Designing an antibody Fv against a Paenibacillus phage protein

The target is a phage protein from Paenibacillus, possibly a single domain of it: MRINKVPITLDRERSIVFDLNAFCALEEKFGSEKKAVEELATGSLKAVRTFLWAGLIHEDELLTEKQVGSMISAQNIQEIAEQLLLAASGSLPEAKTEAKN

The starting Fv, with heavy (H:) and light (L:) chains each numbered sequentially and target residues left unprefixed, is: VH: QVQLLQSGAELVRPGASVTLSCKASGYNIIIYYMHWVKQTPVRGLDWIGAFFLLIDIAASNQKVKGRAILTADKSSSTAYMELRSLTSEDSAVYYCTRQFAFTRPDVWGTGTTVTVSS VL: DVLMTQTPLSLPVSLGGQASISCRSSQSLQYFNGFNNLEWYLQKPGQSPKLLIYKVSKLESGVPDRFSGSGSGTDFTLKISRVETEDLGVYYCFQYLGLRGTFGGGTKLEIK

A model of the two together, with the target as the first chain:
């Protein structure tokens, strides 16, 4: 699993890391990594908050999902969700190369 | 420059299947949704379905559920829609369009005309 | 599935006149307090759809300011002041979230 440190500006400068601990936290919340990414990609507000939280706890272990939710607004949620998908894509296996016909 | 190049016109018989292609260039198709949109003079634009290659998931509307197979191939940067059990109601122009999550669709293909006739 | 009901189906106008097109959803499109994923497209014969307005009221680059969008929740409106010949065609509203989207039935803007 590659560890990509992604800078993000929220209430202050922070970084996002989706390491094994972050994915374990996501697995506990969603049941699987695939389900977690699916909920994020389908626009779940709860998924945006939980993904952002999981990505932040590597440098702020006491952070709660509620505190993270206060950093998200109508003005920044689309950019945050995009950054989370991009950061997570670097930590997932690449898509299969087989053609579907 | 970002482009979506769609396959050429198709003339097919009722009951047959057709596979439409949409070749992407200038970007990474893995992290974009690829939507398929049908257009007829009577019903106008009608969203058919979408495919998200990153986690290999698809969705489709009720009218084509079970008949539409949406896929993509990373190595050729091409998205596909196979539509099975064709009827004359499937005669339409079909567009592909890409979307990055939570943003608007920003690039459209030029369309592929499908004609279903006996 | 979200149903989008668009009215009128045909809208005859005079050049230089005003046009108003309505779109209503079967359920609230409010994604996040004050935020709706609703768009307006124009399609001319033989062309791909062209985005005019996104997020209810934001003009896409290159779209004249005689176009405006408004609404929230379930009721949305596209307005065109001083209609020009380049504005003729079929207008569609579109809503989306994640993988899924829905178009309205379309409104043909035509000259009286």
């Amino acid at each position: 699993m590659r560890i990509n440190k992604v800078p993000i500006t929220l209430d202050r400068e922070r970084s996002i890391v989706f390491d094994l601990n972050a994915f374990c936290a996501l697995e506990e919340k969603f049941g699987s990594e695939k389900k977690a990414v699916e909920e994020l990609a389908t626009g779940s507000l709860k998924a945006v908050r939980t993904f952002l939280w999981a990505g932040l706890i590597h440098e702020d272990e006491l952070l709660t999902e509620k505190q993270v939710g206060s950093m998200i607004s109508a003005q920044n949620i689309q950019e945050i969700a995009e950054q989370l998908l991009l950061a997570a894509s670097g930590s997932l296996p690449e898509a299969k190369t087989e053609a579907k016909n | 420059q970002v482009q979506l190049l769609q396959s050429g016109a198709e003339l097919v018989r009722p009951g047959a299947s057709v596979t439409l292609s949409c070749k992407a260039s200038g970007y990474n198709i893995i992290i974009y949704y690829m939507h398929w949109v049908k257009q007829t003079p009577v019903r106008g634009l009608d969203w058919i379905g979408a495919f998200f290659l990153l986690i290999d998931i698809a969705a489709s509307n009720q009218k084509v559920k079970g008949r539409a197979i949406l896929t993509a191939d990373k190595s050729s940067s091409t998205a596909y829609m196979e539509l099975r059990s064709l009827t004359s109601e499937d005669s339409a122009v079909y567009y592909c369009t890409r979307q990055f999550a939570f943003t608007r669709p920003d690039v459209w293909g030029t369309g592929t005309t499908v004609t279903v006739s006996s | 599935d979200v149903l989008m009901t668009q009215t009128p189906l045909s809208l005859p106008v005079s050049l230089g006149g005003q046009a108003s097109i309505s779109c209503r959803s079967s359920q609230s499109l409010q994604y996040f307090n004050g935020f709706n994923n609703l768009e307006w497209y124009l399609q001319k014969p033989g062309q791909s759809p062209k985005l005019l307005i996104y997020k209810v009221s934001k003009l896409e680059s290159g779209v004249p300011d005689r176009f405006s969008g408004s609404g929230s929740g379930t009721d949305f409106t596209l307005k065109i002041s001083r209609v020009e010949t380049e504005d003729l065609g079929v207008y569609y509203c579109f809503q989306y979230l994640g993988l899924r989207g829905t178009f309205g039935g379309g409104t043909k803007l035509e000259i009286k």

All structures and outcomes here are computed predictions, not laboratory measurements.

1. With H:F102->R in CDR-H3, predicted binding gets worse. The phenylalanine lies against G43, V48, Q78 and A81, whereas the arginine variant cannot be placed reliably on the target. This largely nonpolar patch probably offers little compensation for burying a charge. The starting Fv remains the current lead.

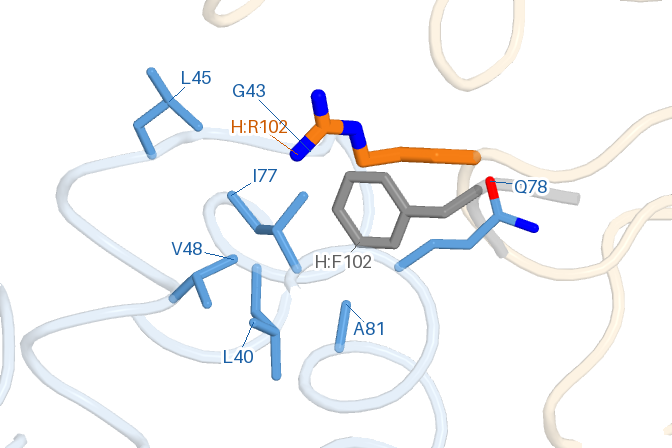
H:F102->R near G43, V48, Q78 and A81, with the old side chain gray, the new one orange and target residues blue. These views use one predicted model apiece and draw its polar contacts as dashes; the description keeps to bonds found in a majority of the models.

2. The predicted effect of H:Y33->W in CDR-H1 is strongly favorable. Tryptophan preserves the tyrosine's packing on A41 and its hydrogen bond to that residue's backbone, and the larger ring also reaches T42. Elsewhere, H:I31 picks up L85, H:I55 picks up K34 and H:F100 picks up A81, although L:K55 loses its hydrogen bond to Q78. The indole seems to add surface without sacrificing a hydrogen-bond donor. This design becomes the current lead.

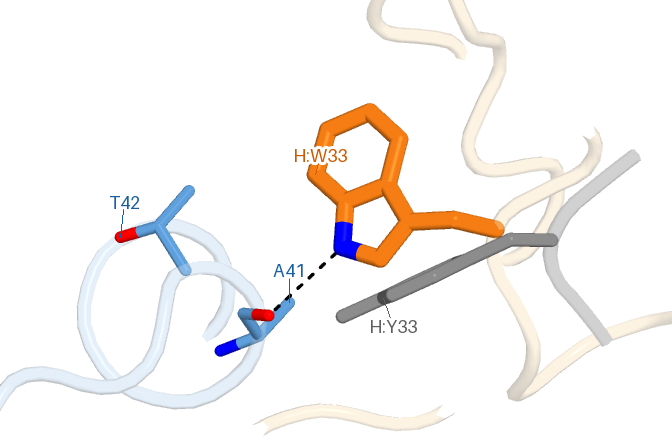
H:Y33->W beside A41 and T42.

3. The H:F100->W variant is predicted to lose strength against the current lead. Phenylalanine at this CDR-H3 position touches A81, E82 and L85 on a target helix; tryptophan retains only A81 and E82. The bulkier ring may fit poorly here, and it is not kept.

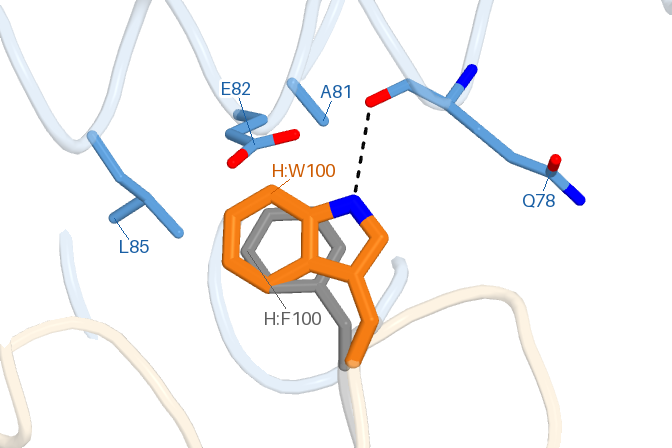
H:F100->W beside A81, E82 and L85.

4. Combining H:F52->I, H:D56->A and L:K55->Y gives a large predicted affinity loss. In CDR-H2, H:F52 rests on A41 and L85, but isoleucine only grazes A41. H:A56 brushes the target's C-terminal tail, where the aspartate had no stable contact, and neither residue at L:55 engages the target. The pose moves and H:I55 leaves K34. Losing the ring is a plausible cause, but the three effects cannot be separated. None is retained.

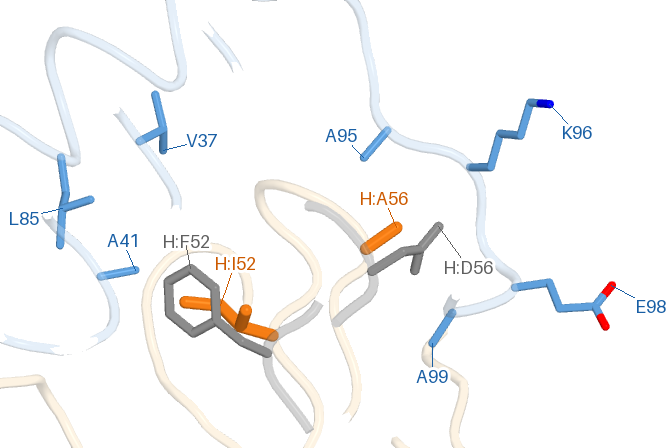
H:D56->A and H:F52->I, with A41, L85, A95 and K96.

5. Together, H:Y32->W, H:A101->L and H:F102->L are predicted to be harmful to binding. Position H:32 loses its faint contact with E82, while H:L101 extends beyond the alanine's A41 contact to A81 and L85. H:L102 keeps G43 but gives up L45, V48, I77 and A81. That loss may outweigh the neighboring gain, though no replacement is isolated. The current lead stands.

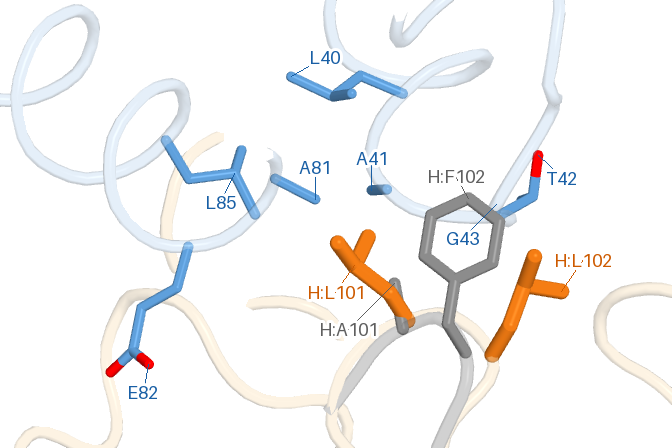
H:F102->L and H:A101->L, with A41, G43, A81 and L85.

6. When it comes to H:F52->L alone, predicted binding gets much worse. Like isoleucine, leucine loses L85 and scarcely reaches A41, and a new contact between L:L99 and T42 does not compensate. Hydrophobicity alone appears insufficient: spanning A41 and L85 probably takes the length and flat face of a ring. H:F52 stays.

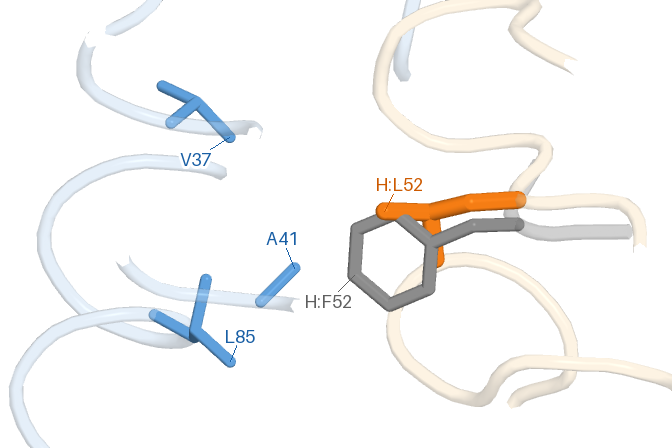
H:F52->L near V37, A41 and L85.

7. The predicted effect of H:F100->L is favorable. Leucine touches only E82, giving up the phenylalanine's contacts with A81 and L85, so the contacts do not explain the gain. Given the result with tryptophan, a smaller side chain may let the loop settle more easily against the helix. This design becomes the current lead.

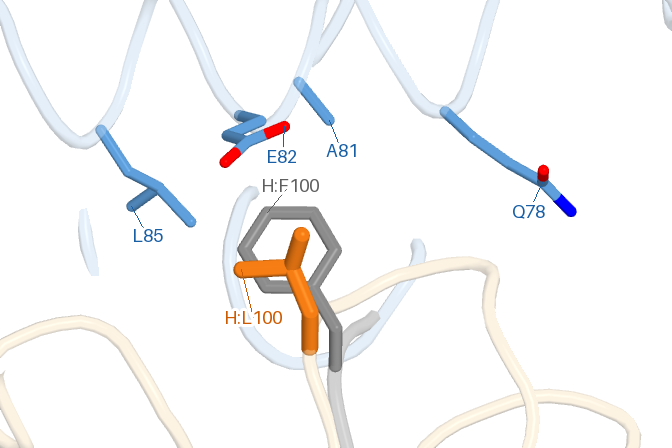
H:F100->L beside A81, E82 and L85.

8. The L:L99->Q variant is predicted to keep about the strength of the current lead. This CDR-L3 leucine only skims T42, and glutamine packs against it more fully. The position seems peripheral enough to accept either a polar or a nonpolar side chain. Leucine is retained.

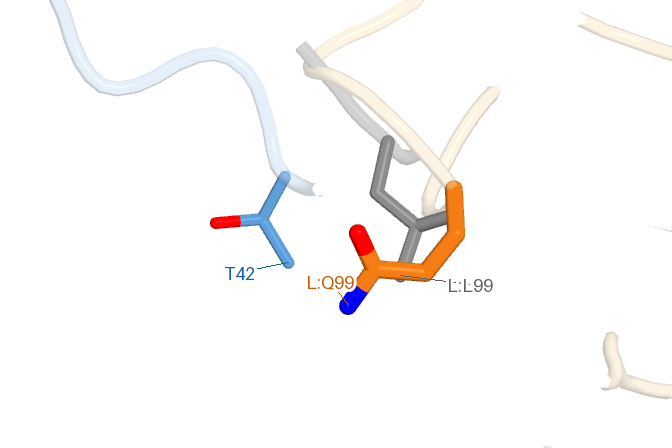
L:L99->Q beside T42.

9. Variant H:L54->F gives roughly unchanged predicted affinity. The CDR-H2 leucine contacts V37, S89 and L92, and phenylalanine adds L85 and A88. This mostly nonpolar surface apparently accommodates both, but broader coverage brings no clear benefit. The current lead is unchanged.

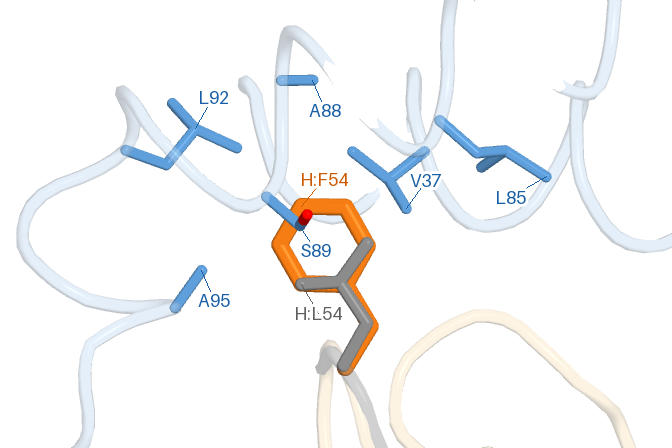
H:L54->F among V37, L85, A88, S89 and L92.

10. The combination of H:I31->L, H:I55->T and H:L100->F is predicted to be very harmful to binding. H:I31 packs against L85 and L86, whereas leucine only grazes L86 and S89. H:T55 preserves the contacts with K34, V37 and E38 and adds a backbone hydrogen bond to K34. H:F100 regains L85, and the pose shifts. Undoing the gain of design 7 probably contributes, leaving the other two replacements hard to judge. All are discarded.

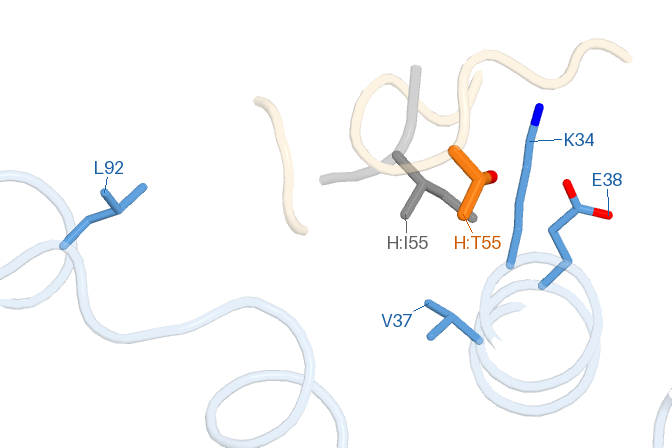
H:I55->T beside K34, V37 and E38.

11. With H:A101->P, predicted binding stays about where it was. Proline keeps the alanine's contact with A41 and adds L85, while neighboring H:F102 reaches L40. CDR-H3 appears to tolerate this compact ring and its restricted backbone, but the current lead stands.

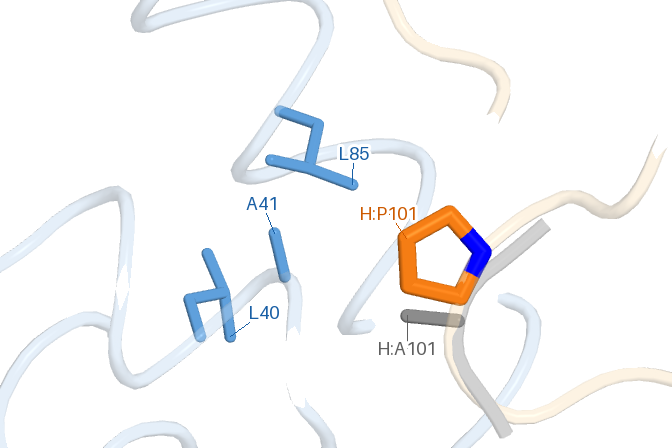
H:A101->P near L40, A41 and L85.

12. The predicted effect of H:N28->T is essentially neutral. Neither side chain makes a lasting target contact from this CDR-H1 position, so exchanging one small polar residue for another probably alters little. The replacement is not carried forward.

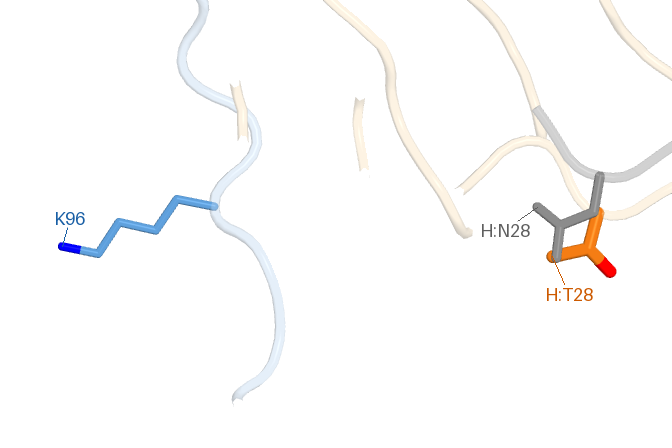
H:N28->T, with target residue K96.

13. The H:F52->S variant is predicted to lose a great deal of strength against the current lead. Serine holds neither A41 nor L85. H:W33 and H:A101 also lose their packing on A41, and H:I55 trades K34 for A41, while H:L100 gains L85. The phenyl ring thus seems to organize its neighbors as well as make its own contacts, and it stays.

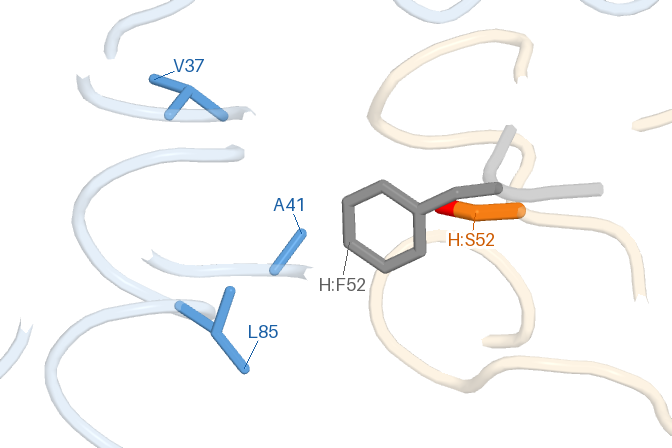
H:F52->S near V37, A41 and L85.

14. Combining H:F102->M, L:Y31->R and L:F35->W gives a predicted affinity loss. Methionine keeps G43, I77, A81 and a backbone hydrogen bond to Q78, but loses packing on S44, L45, V48 and Q78. In CDR-L1, L:R31 touches L45 as tyrosine did, and position L:35 switches from A74 to I77. H:W33 also leaves T42, and H:L54 leaves V37. A flexible methionine may fill the patch less well than a ring, although any of the three could be responsible. None is kept.

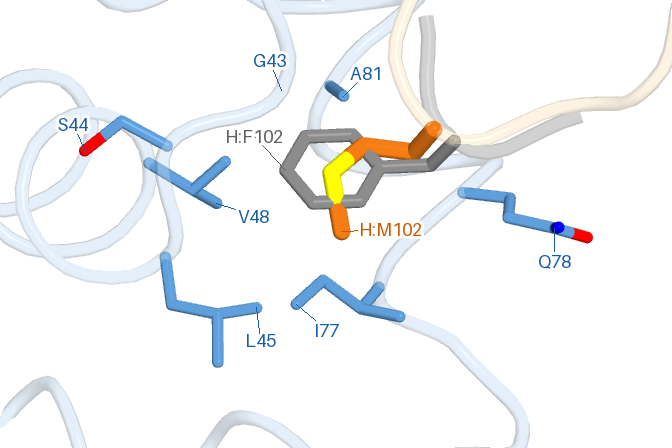
H:F102->M among G43, L45, V48, I77, Q78 and A81.

15. Together, H:L54->F, H:A101->P and L:Y96->Q are predicted to be beneficial to binding. H:F54 keeps V37 and S89, gains L85 and A88, and releases L92. H:P101 adds L85 to A41, H:F102 reaches L40, and the pose shifts. Position L:96 in CDR-L3 has no stable target contact before or after. Each heavy-chain replacement is neutral alone, so the gain may come from their joint packing around L85 or from an indirect effect of the glutamine. All three enter the current lead.

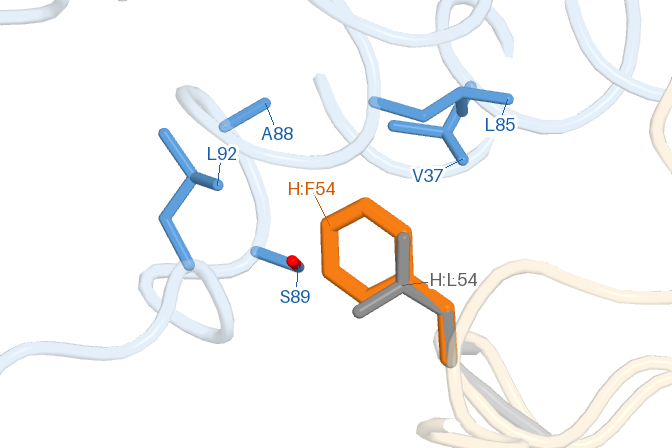
H:L54->F among V37, L85, A88, S89 and L92.

16. When it comes to H:L100->F, predicted binding gets much worse. Phenylalanine adds L85 to the leucine's E82 contact, but H:F54 loses A88. With H:F54 and H:P101 already on L85, another ring may crowd the site. The result agrees with design 7, and leucine stays.

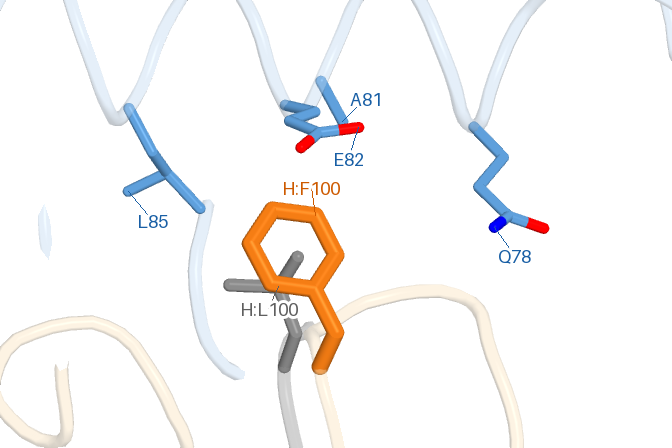
H:L100->F beside A81, E82 and L85.

17. The predicted effect of H:P101->Q is strongly detrimental. Glutamine keeps the proline's contacts with A41 and L85, adds A81, and hydrogen bonds to Q78, while H:Y32 gains packing and a hydrogen bond with E82. However, H:L100 moves from E82 to Q78, and H:F102 loses packing on L40 and Q78. The new polar bonds probably fail to repay the disturbance of CDR-H3. Proline is retained.

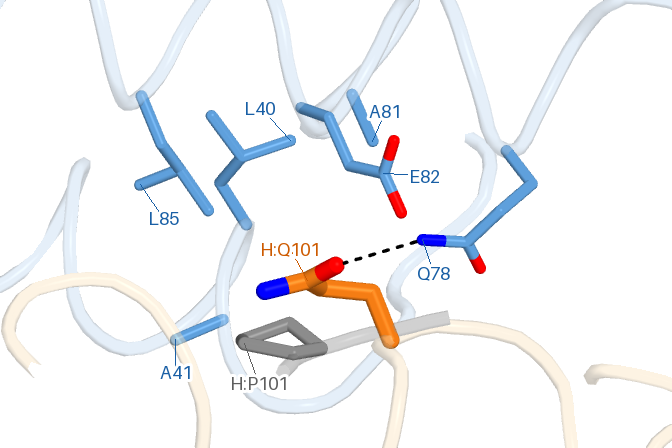
H:P101->Q among A41, Q78, A81, E82 and L85.

18. The variant with H:I55->L, H:P101->D and H:T103->E is predicted to lose much strength against the current lead. The original residues pack on K34, V37 and E38 (H:I55), A41 and L85 (H:P101), and Q78 (H:T103). The variant has no reliable bound arrangement, so its contacts cannot be read. Carboxylates near a nonpolar patch and the acidic E82 are plausibly unfavorable, but no single replacement can be blamed. The current lead stands.

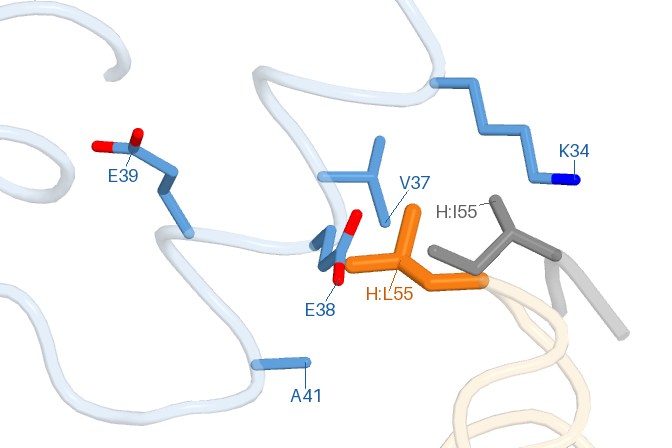
H:I55->L near K34, V37 and E38, with the variant laid onto the earlier design's pose.

The best overall is design 15, which carries H:Y33->W, H:L54->F, H:F100->L, H:A101->P and L:Y96->Q. It has a confidently modelled interface and is predicted to bind far better than the starting Fv.

Its sequence is: VH: QVQLLQSGAELVRPGASVTLSCKASGYNIIIYWMHWVKQTPVRGLDWIGAFFLFIDIAASNQKVKGRAILTADKSSSTAYMELRSLTSEDSAVYYCTRQLPFTRPDVWGTGTTVTVSS VL: DVLMTQTPLSLPVSLGGQASISCRSSQSLQYFNGFNNLEWYLQKPGQSPKLLIYKVSKLESGVPDRFSGSGSGTDFTLKISRVETEDLGVYYCFQQLGLRGTFGGGTKLEIK

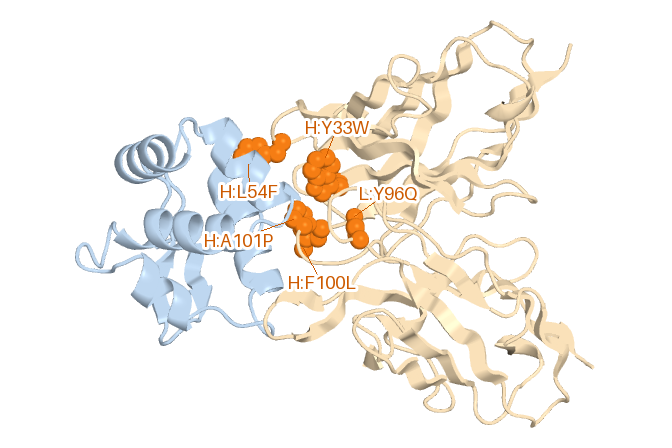
The final complex, with the target pale blue, the binder pale orange and side chains that differ from the start as orange spheres.

The predictions favor a binder that covers the largely nonpolar helical surface around A41 and L85, mainly through its heavy chain. Aromatic residues carry the interface: tryptophan at H:33 packs on A41 and T42 and bonds to the A41 backbone, phenylalanine at H:52 spans A41 and L85, and phenylalanine at H:102 fills the patch around G43, V48, I77 and A81. Positions H:100 and H:101 favor more compact nonpolar residues, with leucine at the first and proline or alanine at the second. H:54 accepts leucine or phenylalanine. Isoleucines at H:31, H:55 and H:57 and aromatics at L:31 and L:32 complete the modelled interface, though none is tested alone.

The predictions argue against leucine or serine at H:52, aromatic bulk at H:100, glutamine at H:101 and arginine at H:102, and probably against acidic residues in this part of CDR-H3. On this target they favor a side chain that fits without displacing its neighbors over one that simply adds contacts or hydrogen bonds.